A nanobody against the helical surface of CutA

The site on the divalent-cation tolerance protein CutA from Tsuneonella poses a mixed chemical problem. Two helices and their adjoining loops place small, nonpolar and acidic side chains beside exposed backbone. A binder has to cover the nonpolar surface while replacing the hydrogen bonds that nearby polar groups would otherwise make with water. All structures and binding outcomes here are predictions drawn from modeled complexes, and none is measured.

Target sequence: MSLGAPALIWTPVDTAENARNLAISIVGSGLAACANVIGPIESHFVWKGAMQRSEEYGVLIKLDARTLDAAVAMVEELHVYDVPVVIGWRADSAPPATLAFLAYGLD

Starting nanobody: QVQLVESGGGLVQAGGSLRLSCAASGYTSSIMLVGWFRQAPGKEREGVAAMFSRRGTTLYADSVKGRFTISRDKGKNTVYLQMDSLKPEDTATYYCAARPYNNIGGDFEHWGQGTQVTVSS

This is the structural model for those sequences.
């Protein structure tokens, strides 16, 4: 059996405080090894036929893929938005030290 | 506090079905997640299925995907595990457990007493 694979989750949220709280919670849950709060970010979307722009904060979560589905569900549960965008994916490559870090505590 | 009571276990032939119930009482609004676990003699307890309270999002162990379905009574504090296409390997004591919002990183805090499921050939 190979070691776990690296994975990532991206989710934007409205404020730096909410991003911080989400990051603390998902790392504290043990489902993810770390999370970065990135922001402010500039979000662009179409609403009622018009281009909109808003300021958000991104949370980038780094984890072992073994917990990816559980972590995505936890992020959605804890998110302040009613309908958040939460996207998770497996990464293709990471060096062995990174893989060990992501897998720490999962055994 | 929160109290959990499982029911619905029994003896069933391989290929059969059972429906387990987990009734929660007490301070149930605190529950973030209800999970089903099982433990066979001589083996470690393992997670089977879970449901998040806010949106009803479900998770399943690979060994039970497509055969087991977790669900809940709308507006009520009862979570179900529908177990179909049962195999002898599913024989175990089944427990429900709850994790509250105020202990996101901790272990499941509340446990039921368990209900026995035995699948015969």
């Amino acid at each position: 059996m190979s070691l776990g694979a690296p994975a990532l989750i991206w989710t934007p949220v409205d404020t730096a405080e909410n991003a911080r709280n989400l990051a603390i919670s998902i790392v504290g849950s043990g489902l993810a090894a770390c999370a970065n709060v990135i922001g402010p970010i500039e979000s662009h979307f179409v609403w009622k036929g018009a281009m909109q722009r808003s300021e958000e904060y991104g949370v980038l979560i780094k984890l072992d893929a073994r917990t990816l589905d559980a972590a995505v569900a936890m992020v959605e549960e804890l998110h302040v938005y009613d309908v958040p965008v939460v996207i998770g994916w497996r990464a293709d490559s990471a060096p062995p030290a990174t893989l060990a870090f992501l897998a720490y505590g999962l055994d | 506090q929160v109290q959990l009571v499982e029911s619905g276990g029994g003896l069933v032939q391989a290929g059969g079905s059972l429906r387990l119930s987990c009734a929660a009482s007490g301070y149930t609004s605190s529950i973030m997640l209800v999970g089903w676990f099982r433990q066979a003699p001589g083996k470690e307890r393992e997670g089977v299925a879970a449901m998040f309270s806010r949106r009803g999002t479900t998770l399943y162990a690979d060994s039970v995907k497509g055969r087991f379905t977790i669900s809940r009574d709308k507006g009520k504090n009862t979570v179900y595990l529908q177990m179909d296409s049962l195999k002898p390997e599913d024989t175990a004591t089944y427990y429900c457990a709850a994790r509250p919002y105020n202990n996101i990183g901790g272990d499941f805090e509340h446990w039921g007493q368990g209900t026995q499921v035995t699948v015969s050939s």

Numbering is sequential along each chain, without an antibody scheme. The nanobody starts with M32 in CDR1 against target M74, while its CDR2 runs along target residues D69 to E77 and into the following loop. CDR3 reaches target E77, L78 and the region around S29. Every mutation is in the binder, and each step is made on and compared with the current lead, initially this starting design.

The first step, T57->R/G105->S, is predicted to be very harmful. T57 in CDR2 rests on target A73 and hydrogen-bonds to E76, while G105 in CDR3 only grazes target G28 and S29. The variant has no reliable modeled placement. Arginine could complement E76 in charge but may be too long here, and the serine may contribute too.

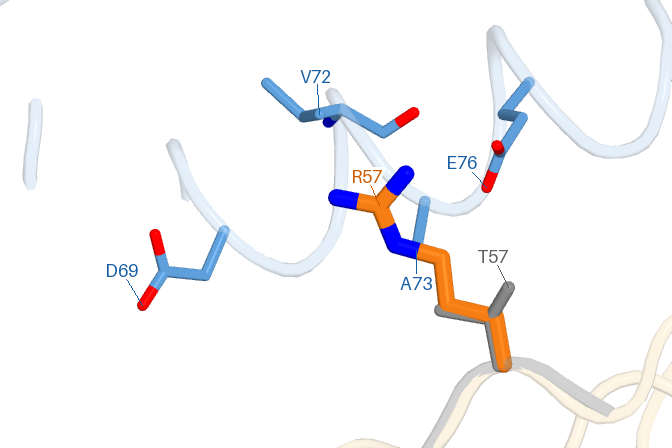
T57->R near target D69, A73 and E76, with the old side chain gray, the new one orange and target residues blue. Dashes in these pictures mark polar contacts in a single prediction; a bond that most other predictions lack is treated as absent in the text.

With M32->H/T57->N, predicted affinity falls sharply. Both the methionine lying against target M74 and the threonine touching A73 and E76 give way to more polar residues. Poorer cover for nonpolar surface is a plausible cause, but the pose is uncertain and neither mutation can be singled out.

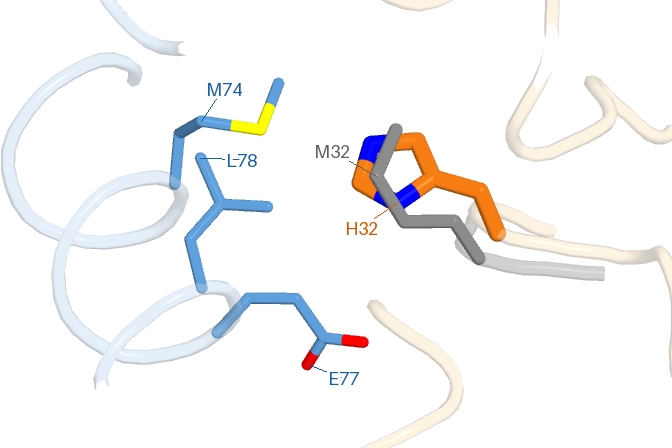
M32->H beside target M74, E77 and L78.

Y101->R is expected to give a weaker binder. The CDR3 tyrosine both lies against target E77 and hydrogen-bonds to it. Arginine instead bonds to the backbone of E77 and H79, and the backbone of binder R55 gains a bond to E77. These additions apparently do not repay the loss of the ring: a positive charge near an acid is no automatic gain.

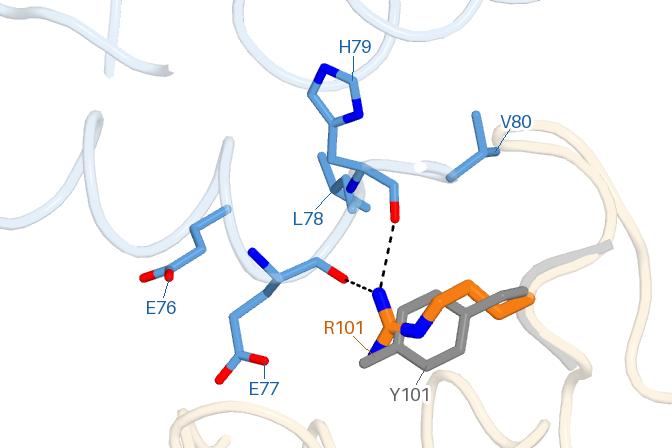
Y101->R with target E76, E77, L78 and H79.

The pair I104->P/G105->R outperforms the starting design in silico and becomes the current lead. I104 lies against target S29, M74 and L78, whereas proline only brushes G28 and S29, and R105 scarcely reaches G28. Binder M32 and Y101 now contact L78, and the R55 backbone bonds to E77, although T57 loses its bond to E76 and L59 its contact with A73. The benefit may come from the loops settling differently, since the new side chains touch so little.

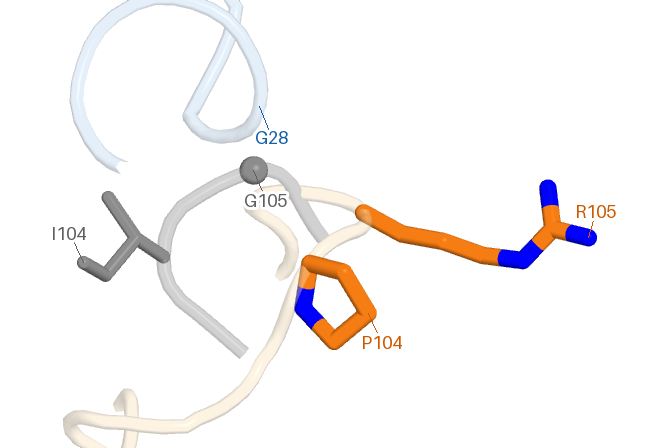
I104->P/G105->R near target G28.

F52->M/T57->E is expected to reduce affinity greatly. F52 in CDR2 spans target A73, M74 and E77, and T57 still touches A73. Methionine lacks the flat ring, and glutamate brings a negative charge near target E76. Either could explain why no dependable complex emerges.

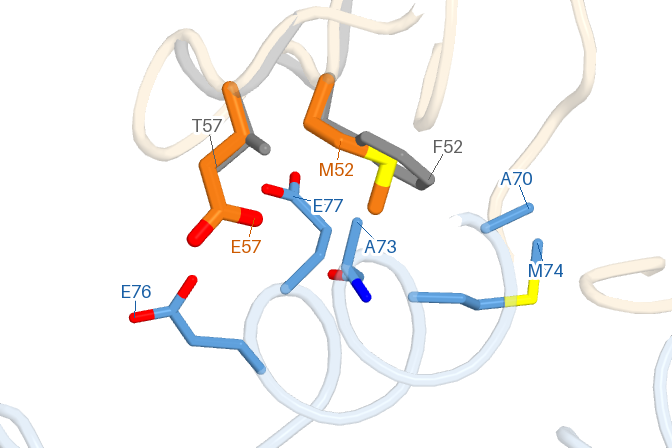
F52->M/T57->E facing target A73, M74, E76 and E77.

M32->N/R105->H underperforms by a wide margin in silico. M32 now covers target M74 and L78, a job poorly suited to a short polar amide, while R105 is peripheral. That casts suspicion on position 32, but the paired mutations and unresolved pose leave the cause open.

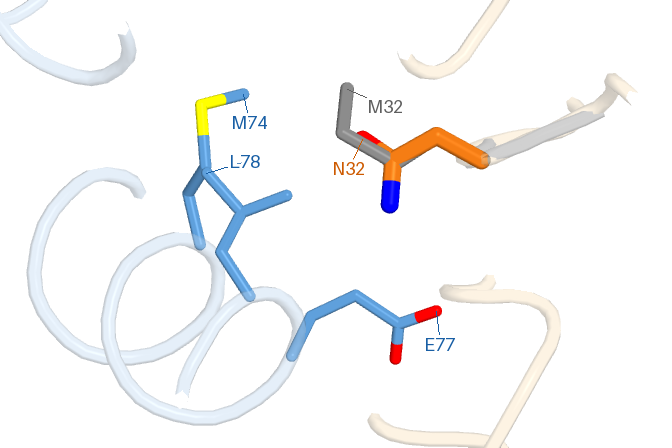
M32->N beside target M74, E77 and L78.

Predicted affinity drops steeply with L59->N alone. This CDR2 leucine sits against target A70, and the variant cannot be placed with confidence. Asparagine is similar in size but polar, which suggests that even this modest contact depends on nonpolar character.

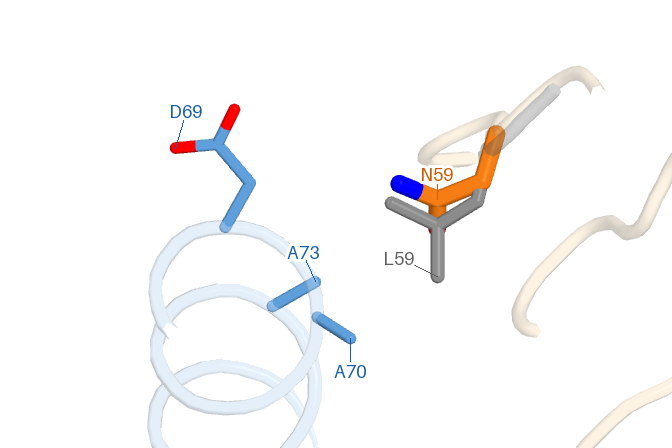
L59->N near target D69, A70 and A73.

F52->K/G106->S is predicted to be strongly harmful. Lysine puts a charge where the ring covers target A73, M74 and E77. Serine replaces a CDR3 glycine whose backbone bonds to that of target G28. No credible pose results, and burying a charge is one possible reason.

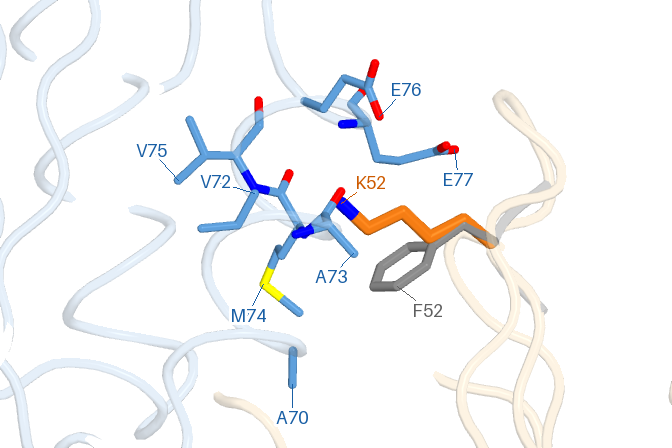
F52->K facing target A70, A73, M74 and E77.

L59->D is expected to make a much weaker binder, again without a trustworthy pose. The leucine against target A70 becomes a carboxylate near D69. Repulsion may add to the cost, but neutral asparagine also fares poorly, so lost nonpolar contact is the simpler inference.

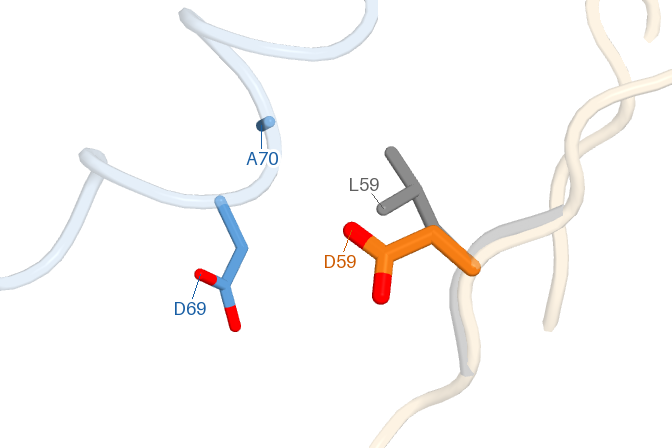
L59->D near target D69 and A70.

For R54->D, predicted affinity falls a long way. The CDR2 arginine side chain hydrogen-bonds to the backbone of target E77 and H79, while its own backbone bonds to E77. Aspartate is short, cannot donate to carbonyls and brings negative charge to an acidic region, which probably explains the lack of a well-defined complex.

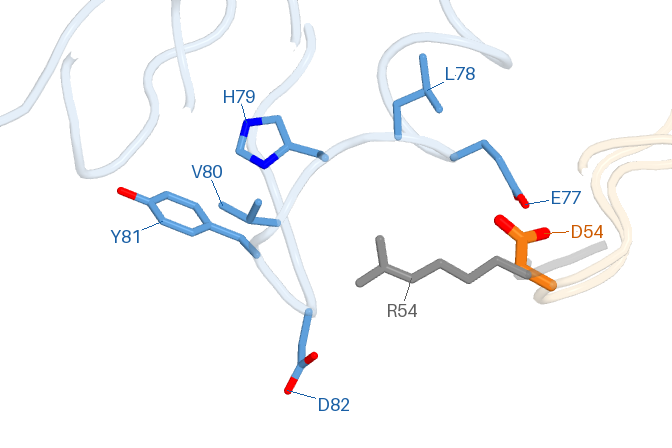
R54->D with target E77, H79, Y81 and D82.

F52->I underperforms heavily in silico and leaves the binding geometry uncertain. Isoleucine is still hydrophobic, but it is smaller and branches next to the backbone. It probably cannot reproduce the broad contact of phenylalanine with target A73, M74 and E77.

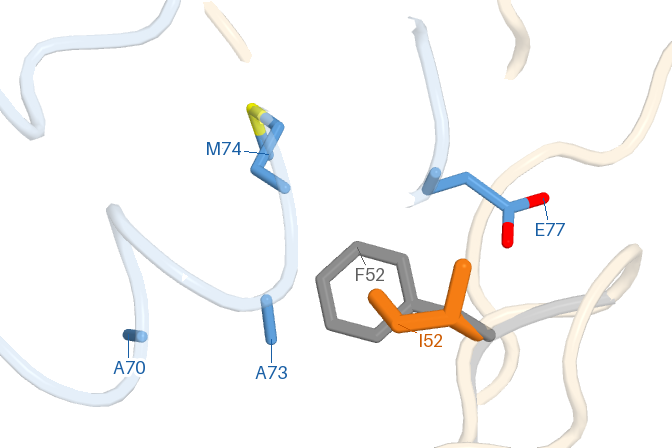
F52->I facing target A70, A73, M74 and E77.

R55->K/L59->I is predicted to be very harmful. R55 in CDR2 bonds to the backbone of target E76, Y81 and D82 and lies along E76, E77 and P84, while L59 meets A70. Lysine keeps the charge but lacks arginine's planar spread of donors, and isoleucine moves a branch. With no reliable pose, either seemingly conservative change could be responsible.

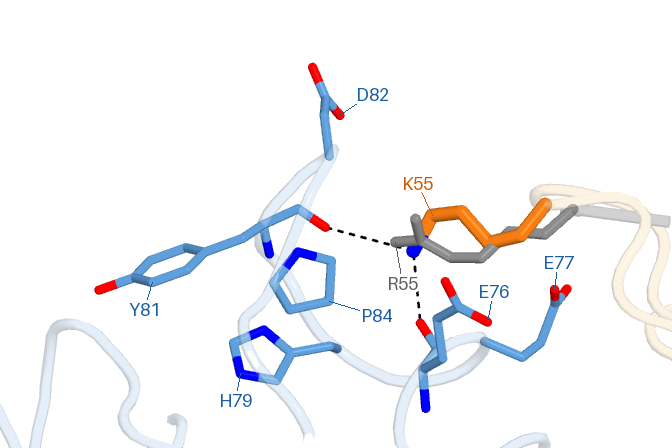
R55->K with target E76, Y81, D82 and P84.

G106->P is expected to enhance affinity and is carried into the current lead. The backbone hydrogen bond to target G28 disappears, and proline makes only glancing contact with G28, S29 and G30. The contacts do not explain the gain, though proline may restrain CDR3.

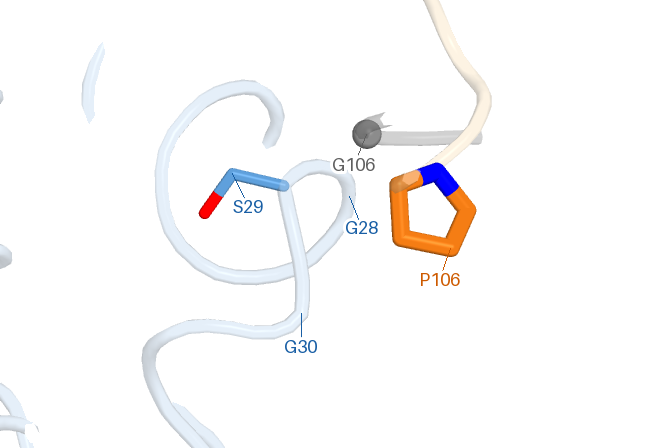
G106->P near target G28, S29 and G30.

With F52->L, the nanobody is expected to be a far weaker binder, and its placement is unresolved. Leucine branches farther out than isoleucine, yet it too is a poor substitute over target A73, M74 and E77. Together they suggest that the size and flatness of the ring matter beyond hydrophobicity.

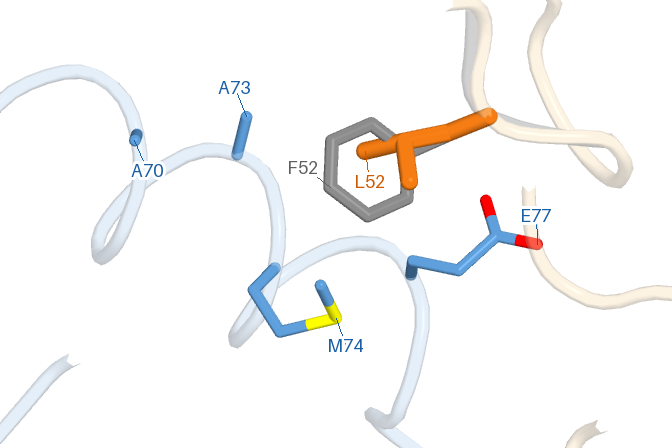
F52->L facing target A70, A73, M74 and E77.

Predicted affinity rises with R99->Y, which joins the current lead. The CDR3 arginine touches target S29 and bonds to its backbone. Tyrosine keeps the contact without the bond, and binder M32 gains contact with target E77. A neutral ring may fit this spot better, or help seat the neighboring loop.

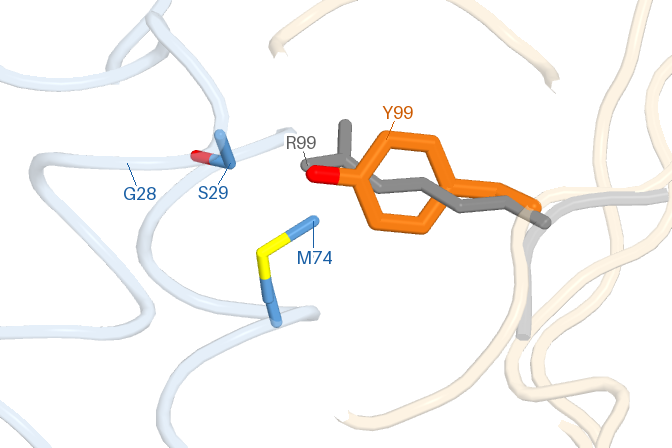
R99->Y near target G28, S29 and M74.

The reversal P106->G is predicted to be harmless but no real improvement, so proline stays. Glycine skims target G28 and S29, where proline also reaches G30, and binder Y101 gains packing against target E77. With Y99 present, the earlier advantage of proline is no longer apparent, so it may depend on its surroundings.

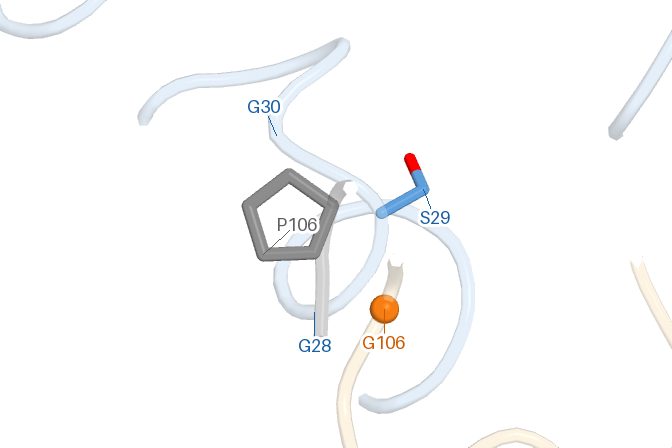
P106->G near target G28, S29 and G30.

M32->W/R105->L is expected to reduce affinity severely. M32 fits against target M74, E77 and L78, whereas R105 only brushes G28 and S29. A rigid indole may crowd the space that flexible methionine fills, but no convincing pose is found and the leucine cannot be excluded as a cause.

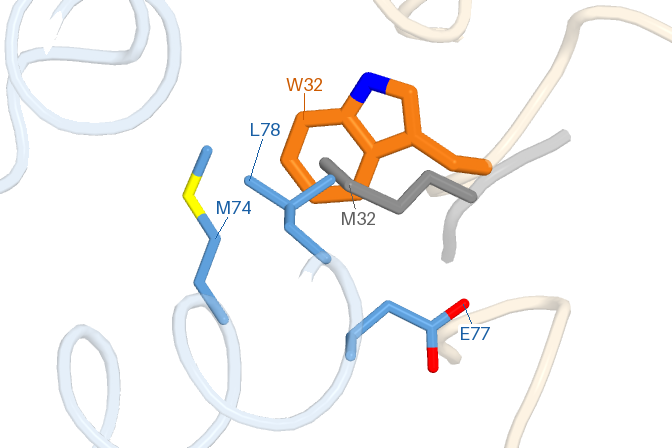
M32->W beside target M74, E77 and L78.

P104->H/R105->N is predicted to be helpful and becomes the current lead. Both old residues only graze the region around target G28. Now H104 lies against target I24, the N105 backbone bonds to that of G28, and binder P106 settles against S29 and G30. This edge of CDR3 appears to fit more closely, though the two mutations cannot be credited separately.

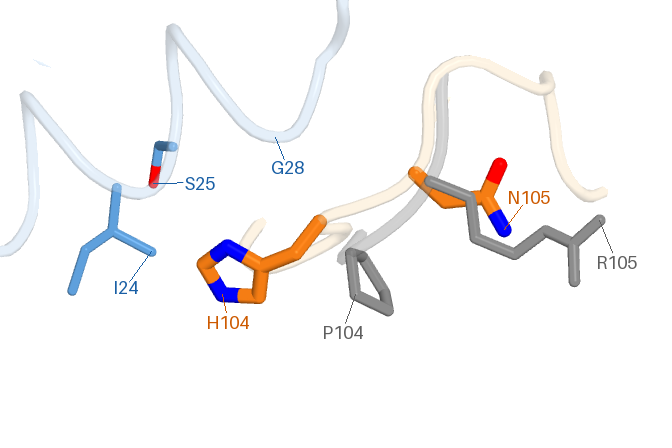
P104->H/R105->N near target I24, S25 and G28.

This lead is the best design overall. It carries R99->Y/I104->H/G105->N/G106->P relative to the start, far outperforms it in silico and has a confidently modeled interface.

Final nanobody: QVQLVESGGGLVQAGGSLRLSCAASGYTSSIMLVGWFRQAPGKEREGVAAMFSRRGTTLYADSVKGRFTISRDKGKNTVYLQMDSLKPEDTATYYCAAYPYNNHNPDFEHWGQGTQVTVSS

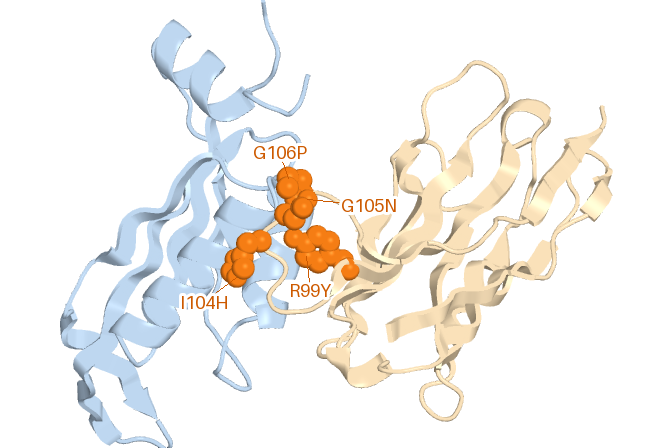
The final complex, with the target pale blue, the binder pale orange and side chains that differ from the start as orange spheres.

For this target, the predictions favor keeping the CDR1 and CDR2 contacts. Binder position 52 calls for an aromatic ring over target A73, M74 and E77, and position 59 for leucine beside D69, A70 and A73. Arginines at 54 and 55 supply donors to the target backbone between E76 and D82, and tyrosine at 101 bonds to E77 while covering L78. Flexible, nonpolar M32 and compact T57 also look worth keeping, although they, like R55, are only changed in pairs.

The predicted gains lie in CDR3, where it meets target I24 and G28 to G30. Tyrosine is favored at 99, histidine and asparagine together at 104 and 105, and proline or glycine at 106. The predictions argue against aliphatic substitutes for F52, polar residues at 59, an acid at 54 and arginine at 101. On this acidic surface, they favor a close fit and well-placed hydrogen bonds over simply adding positive charge.